User: A glutamate juts from a helix of my target, an Anaplasma DUF3168 domain-containing protein. How does my nanobody meet it?

Target: MSIADLYALALERLRSDHNVRNLVSSVYEQAPTVASVPYANLHIRNSEDITTFDRAACKVHMTCYIFSYSIIETIEIIKHAKNVLQRLLQELELTFIGRGYRVVQKGETFQSALSFEVLIDDSPKIRE

Starting nanobody: EVQLVESGGGLVQAGGSLRLSCVASGITIGSNLMAWYRQPPGNERDWVATILGDIILYADSVKGRFTVSRDNAKNTLYLQMNSLEPEDTATYYCWDSSNKIWGQGTLVTVSS

Advisor: That is target Glu12, hydrogen-bonded to the binder's framework Tyr37, with CDR1 and CDR2 packed alongside. Numbering is sequential along each chain, not an antibody scheme. All structures and binding effects here are computed, not measured, and may be mistaken.

User: Is binding lost with p.Ile55Thr?

Advisor: Yes, predicted binding declines sharply. Ile55 in CDR2 rests against target Met1 and Leu9; with threonine, no reliable pose emerges. A smaller, more polar side chain may weaken that greasy contact, at least in this starting design.

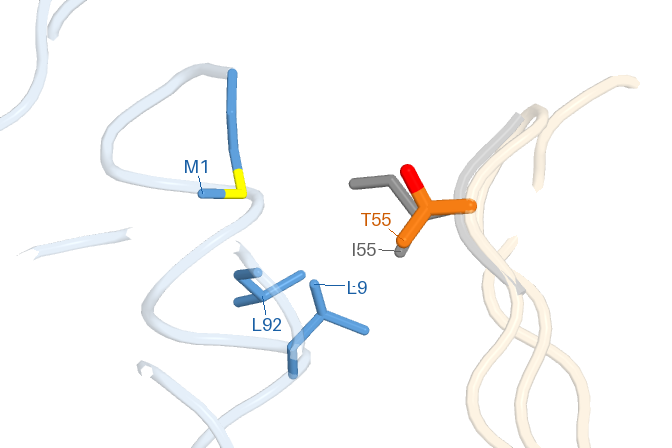
The p.Ile55Thr variant overlaid on the earlier pose near target Met1, Leu9 and Leu92, with the old side chain gray, the new orange and target residues blue. Here and below, any dashes link polar atoms that lie close in one sampled model; some don't hold up in repeat predictions, and the text doesn't count them.

User: Is p.Leu52Ser a stronger or weaker binder than the running best?

Advisor: Much weaker, as modelled. Leu52 in CDR2 lies against target Asp5 and Leu9, and the variant cannot be placed confidently. Serine is probably too small and polar to cover that surface.

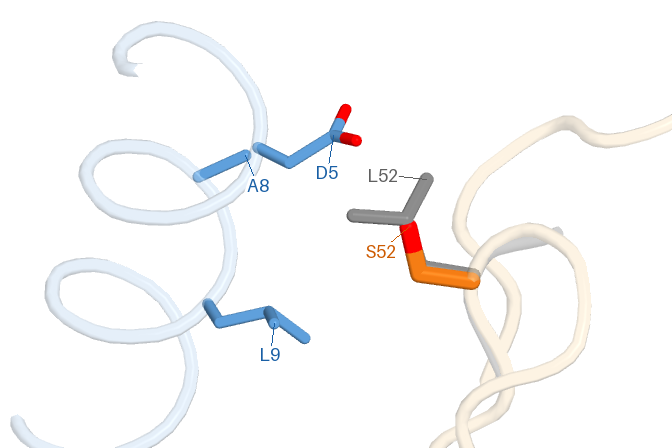
The p.Leu52Ser variant on the earlier pose, with target Asp5, Ala8 and Leu9.

User: p.Leu52Phe: good idea or bad idea for binding?

Advisor: Bad idea; predicted binding drops steeply. Leucine's fit against target Asp5 and Leu9 gives way to an uncertain pose. Phenylalanine is hydrophobic too, so shape seems to matter.

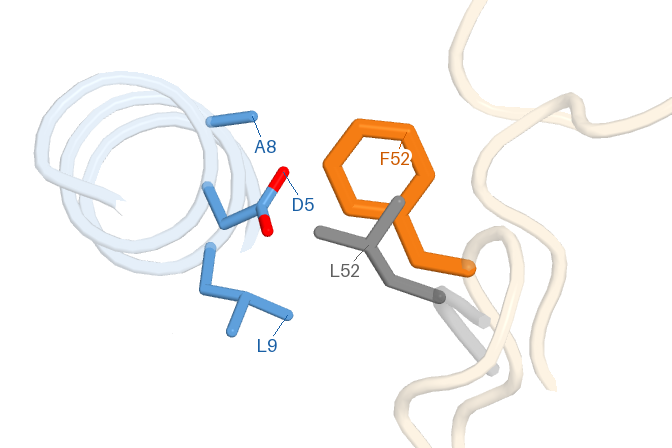
The p.Leu52Phe swap beside target Asp5, Ala8 and Leu9.

User: Is binding preserved, improved, or reduced following p.Asn32Lys?

Advisor: Preserved, in the prediction. Neither residue at this CDR1 position keeps contact with the target. The starting design remains the running best.

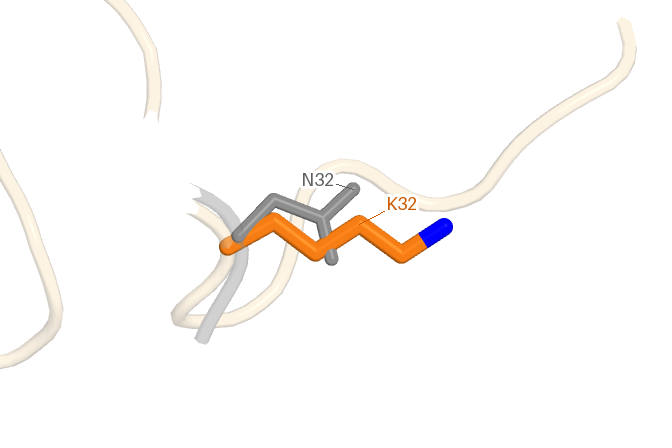
The p.Asn32Lys swap, with no target residue nearby.

User: Is p.Gly30Ser worth synthesizing if my goal is tighter binding?

Advisor: Yes, likely: predicted binding improves. Neither residue at this CDR1 position steadily touches the target, but binder Glu44 gains a salt bridge to target Arg21. Serine might restrain the loop, though local contacts don't explain the gain. This becomes the running best.

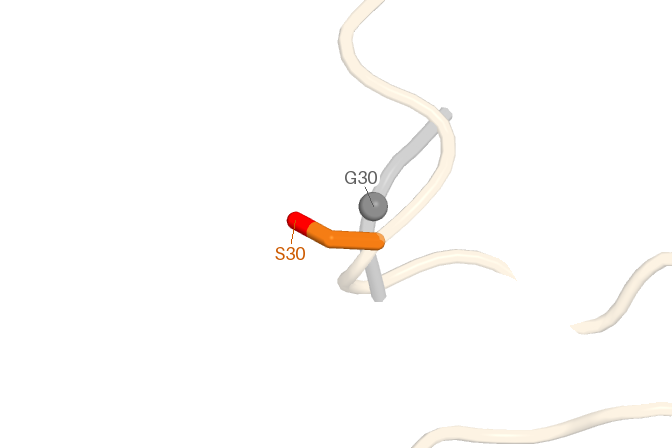
The p.Gly30Ser swap, with no target residue in range.

User: Is binding lost with p.Ala35Val?

Advisor: No, it's predicted to strengthen. Alanine at this CDR1 position has no lasting target contact, whereas valine reaches target Glu12, plausibly filling a gap beside it. The swap is kept.

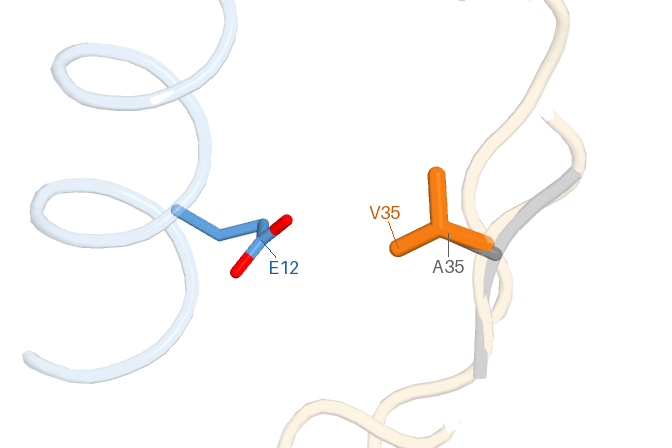
The p.Ala35Val swap beside target Glu12.

User: Is p.Thr50Asn + p.Ile56Lys stronger or weaker than the running best?

Advisor: Stronger, as computed. In CDR2, Thr50 grazes target Leu9, while Asn50 brushes target Arg13 as well. Position 56 makes no steady contact either way. Such light contacts explain little, and neither swap can be credited alone. Both carry forward.

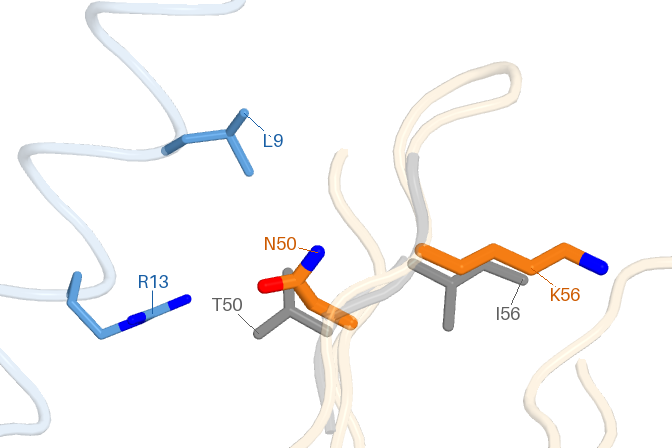
The p.Thr50Asn + p.Ile56Lys swaps with target Leu9 and Arg13.

User: p.Asp54Lys: good idea or bad idea?

Advisor: Neither, really. Predicted binding holds steady. Neither side chain at this CDR2 position engages the target, which may be why reversing the charge is tolerated. The swap is not kept.

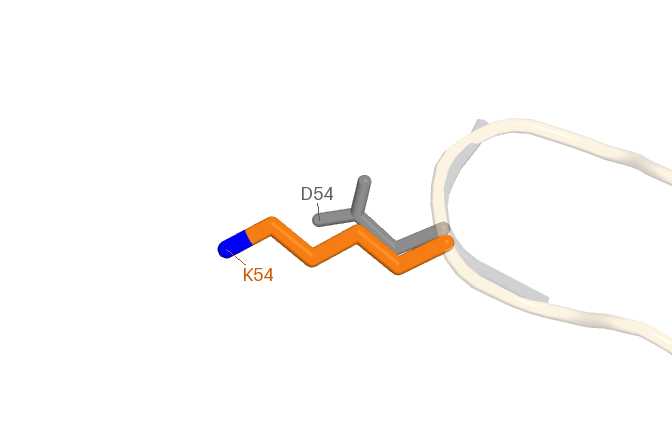
The p.Asp54Lys swap, with no target residue nearby.

User: Is binding preserved, improved, or reduced following p.Ser97Met?

Advisor: Greatly reduced, by prediction. Ser97 in CDR3 hydrogen-bonds to target Glu12, and the variant finds no convincing pose. Methionine lacks the hydroxyl and may crowd the carboxylate.

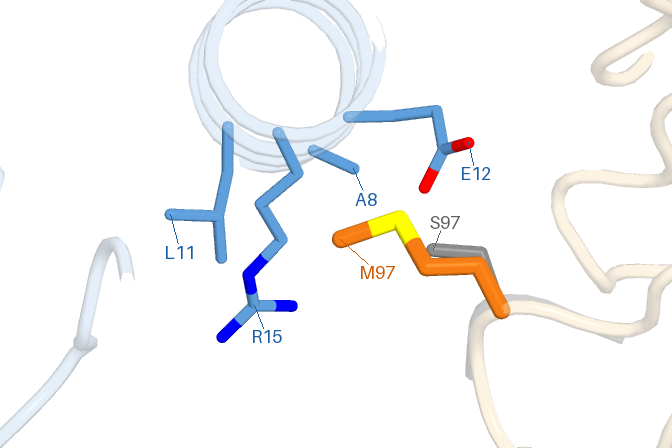
The p.Ser97Met swap with target Ala8, Leu11, Glu12 and Arg15.

User: Is p.Leu33Val worth synthesizing for tighter binding?

Advisor: No, it's expected to bind far worse. Leu33 in CDR1 spans target Ala8, Leu9 and Glu12. The shorter valine misses Leu9, and binder Ser97 loses its hydrogen bond to Glu12, suggesting that this packing supports the neighbouring polar contact.

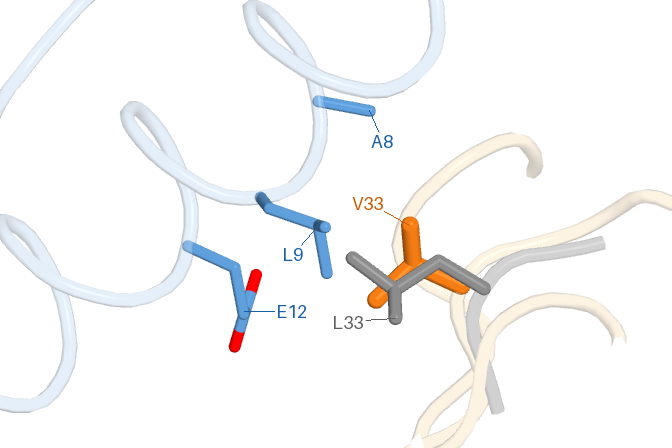
The p.Leu33Val swap against target Ala8, Leu9 and Glu12.

User: Is binding lost with p.Leu52Lys?

Advisor: Yes, modelled binding falls sharply. Lysine could in principle pair with target Asp5, but leucine's packing there and on target Leu9 is replaced by no dependable pose. A charge probably suits this spot poorly.

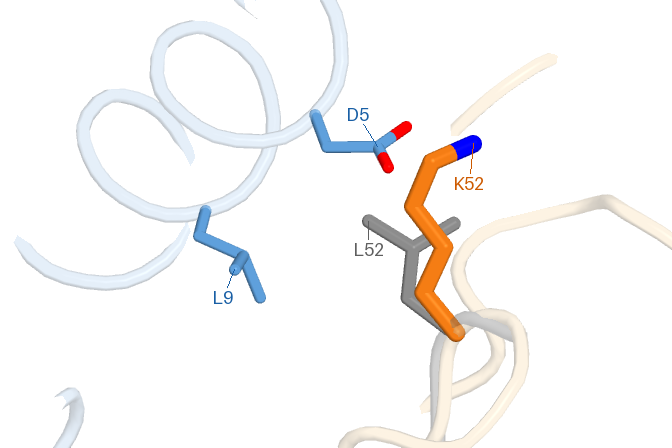
The p.Leu52Lys variant on the earlier pose, with target Asp5 and Leu9.

User: Is p.Leu33Phe stronger or weaker than the running best?

Advisor: Weaker, as predicted. Like leucine, the ring touches target Ala8, Leu9 and Glu12, so the contacts don't explain the decline. It may simply fit less snugly.

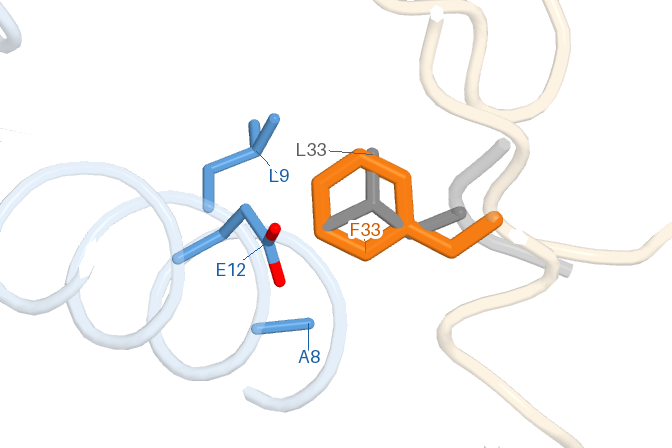
The p.Leu33Phe swap against target Ala8, Leu9 and Glu12.

User: p.Leu57Val: good idea or bad idea?

Advisor: Bad idea; computed binding drops a long way. Leu57 in CDR2 leans on target Leu92, and with valine the placement becomes uncertain. The shorter side chain may not reach that helix.

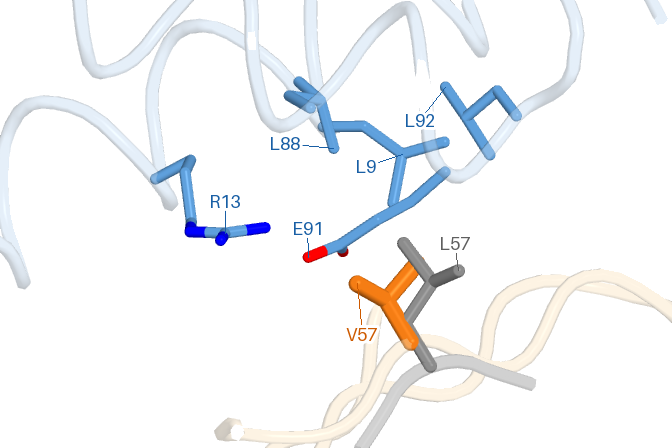
The p.Leu57Val swap with target Leu9, Arg13, Leu88, Glu91 and Leu92.

User: Is binding preserved, improved, or reduced following p.Leu33Met + p.Trp95Gln?

Advisor: Heavily reduced, in the prediction. Methionine retains leucine's contacts with target Ala8, Leu9 and Glu12. In CDR3, Trp95 hydrogen-bonds to Glu12, which glutamine only skims. That lost bond is a plausible cause, but this step doesn't separate the swaps.

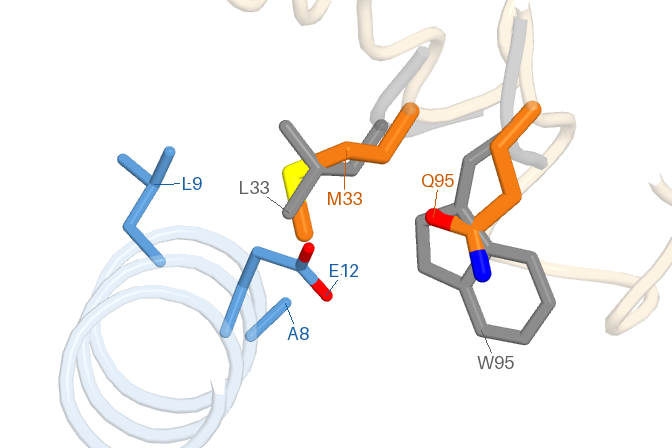
The p.Leu33Met + p.Trp95Gln swaps with target Ala8, Leu9 and Glu12.

User: Is p.Asp54Lys + p.Ile55Thr worth synthesizing for tighter binding?

Advisor: Probably not; predicted binding looks unchanged. Binder position 54 still has no steady contact. Isoleucine's packing against target Met1 and Leu9 becomes a light touch on those and Leu92. Threonine is very costly in the starting design, so Lys54 or the swaps kept since may compensate; the contacts don't show how. The pair is not kept.

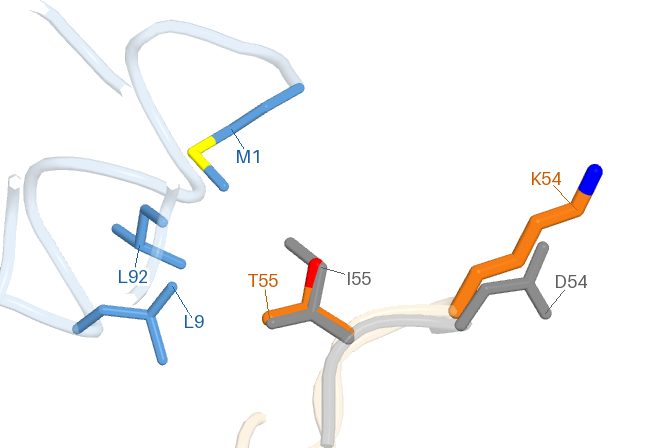
The p.Asp54Lys + p.Ile55Thr swaps with target Met1, Leu9 and Leu92.

User: Is binding lost with p.Asn50Arg + p.Leu52Phe?

Advisor: Yes, predicted binding declines severely. Binder Asn50 brushes target Leu9 and Arg13, and binder Leu52 covers target Asp5 and Leu9; the variant has no trustworthy pose. Arginine might repel Arg13, but phenylalanine alone is damaging in an earlier step, so arginine's share is unknown.

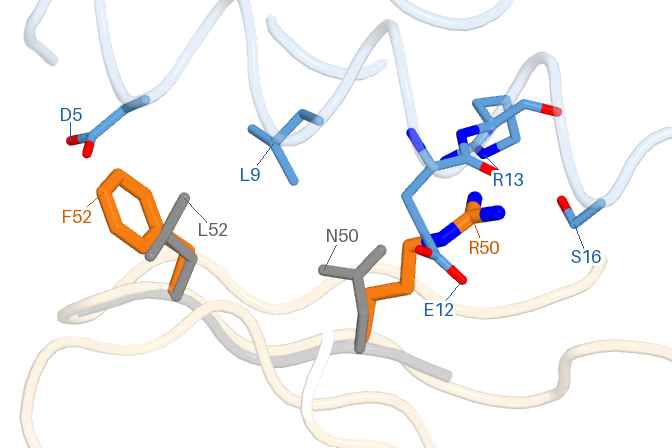
The p.Asn50Arg + p.Leu52Phe variant on the earlier pose, with target Asp5, Leu9, Glu12, Arg13 and Ser16.

User: Which design comes out best?

Advisor: The one carrying p.Gly30Ser + p.Ala35Val + p.Thr50Asn + p.Ile56Lys. It is predicted to bind far better than the start, with moderate confidence in its interface.

Its sequence: EVQLVESGGGLVQAGGSLRLSCVASGITISSNLMVWYRQPPGNERDWVANILGDIKLYADSVKGRFTVSRDNAKNTLYLQMNSLEPEDTATYYCWDSSNKIWGQGTLVTVSS

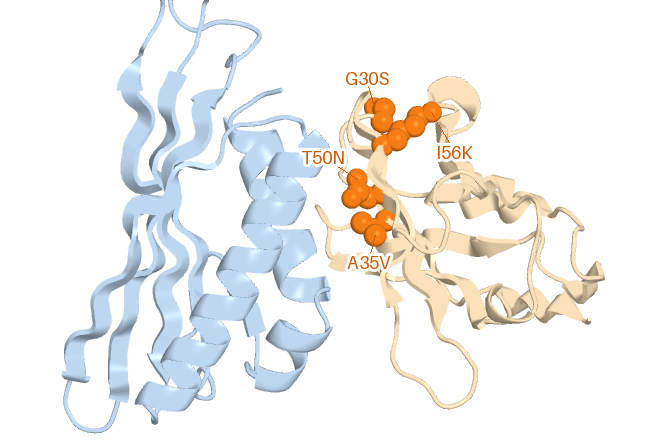
The whole final complex, target pale blue and binder pale orange, with side chains that differ from the start as orange spheres.

User: What does this target want from a binder?

Advisor: The predictions favor surrounding target Glu12 with hydrogen-bond donors, here binder Tyr37, Trp95 and Ser97, with Val35 packed beside it. They also favor closely fitted aliphatic side chains: binder Leu33 and Leu52 over target Leu9, and binder Leu57 against target Leu92. The need for isoleucine at binder position 55 depends on the surrounding sequence.

The framework adds salt bridges from Glu44 and Asp60 to target Arg21 and Arg87 respectively, and sets Trp47 against target Arg13 and Ser16, though no step tests these. Binder Ser30 and the Asn50 and Lys56 pair are favored despite little direct contact, while positions 32 and 54 tolerate lysine without benefit.

On the binder, the predictions argue against shortening those leucines, placing phenylalanine at 33 or 52, putting lysine at 52, or giving up hydrogen bonds to target Glu12.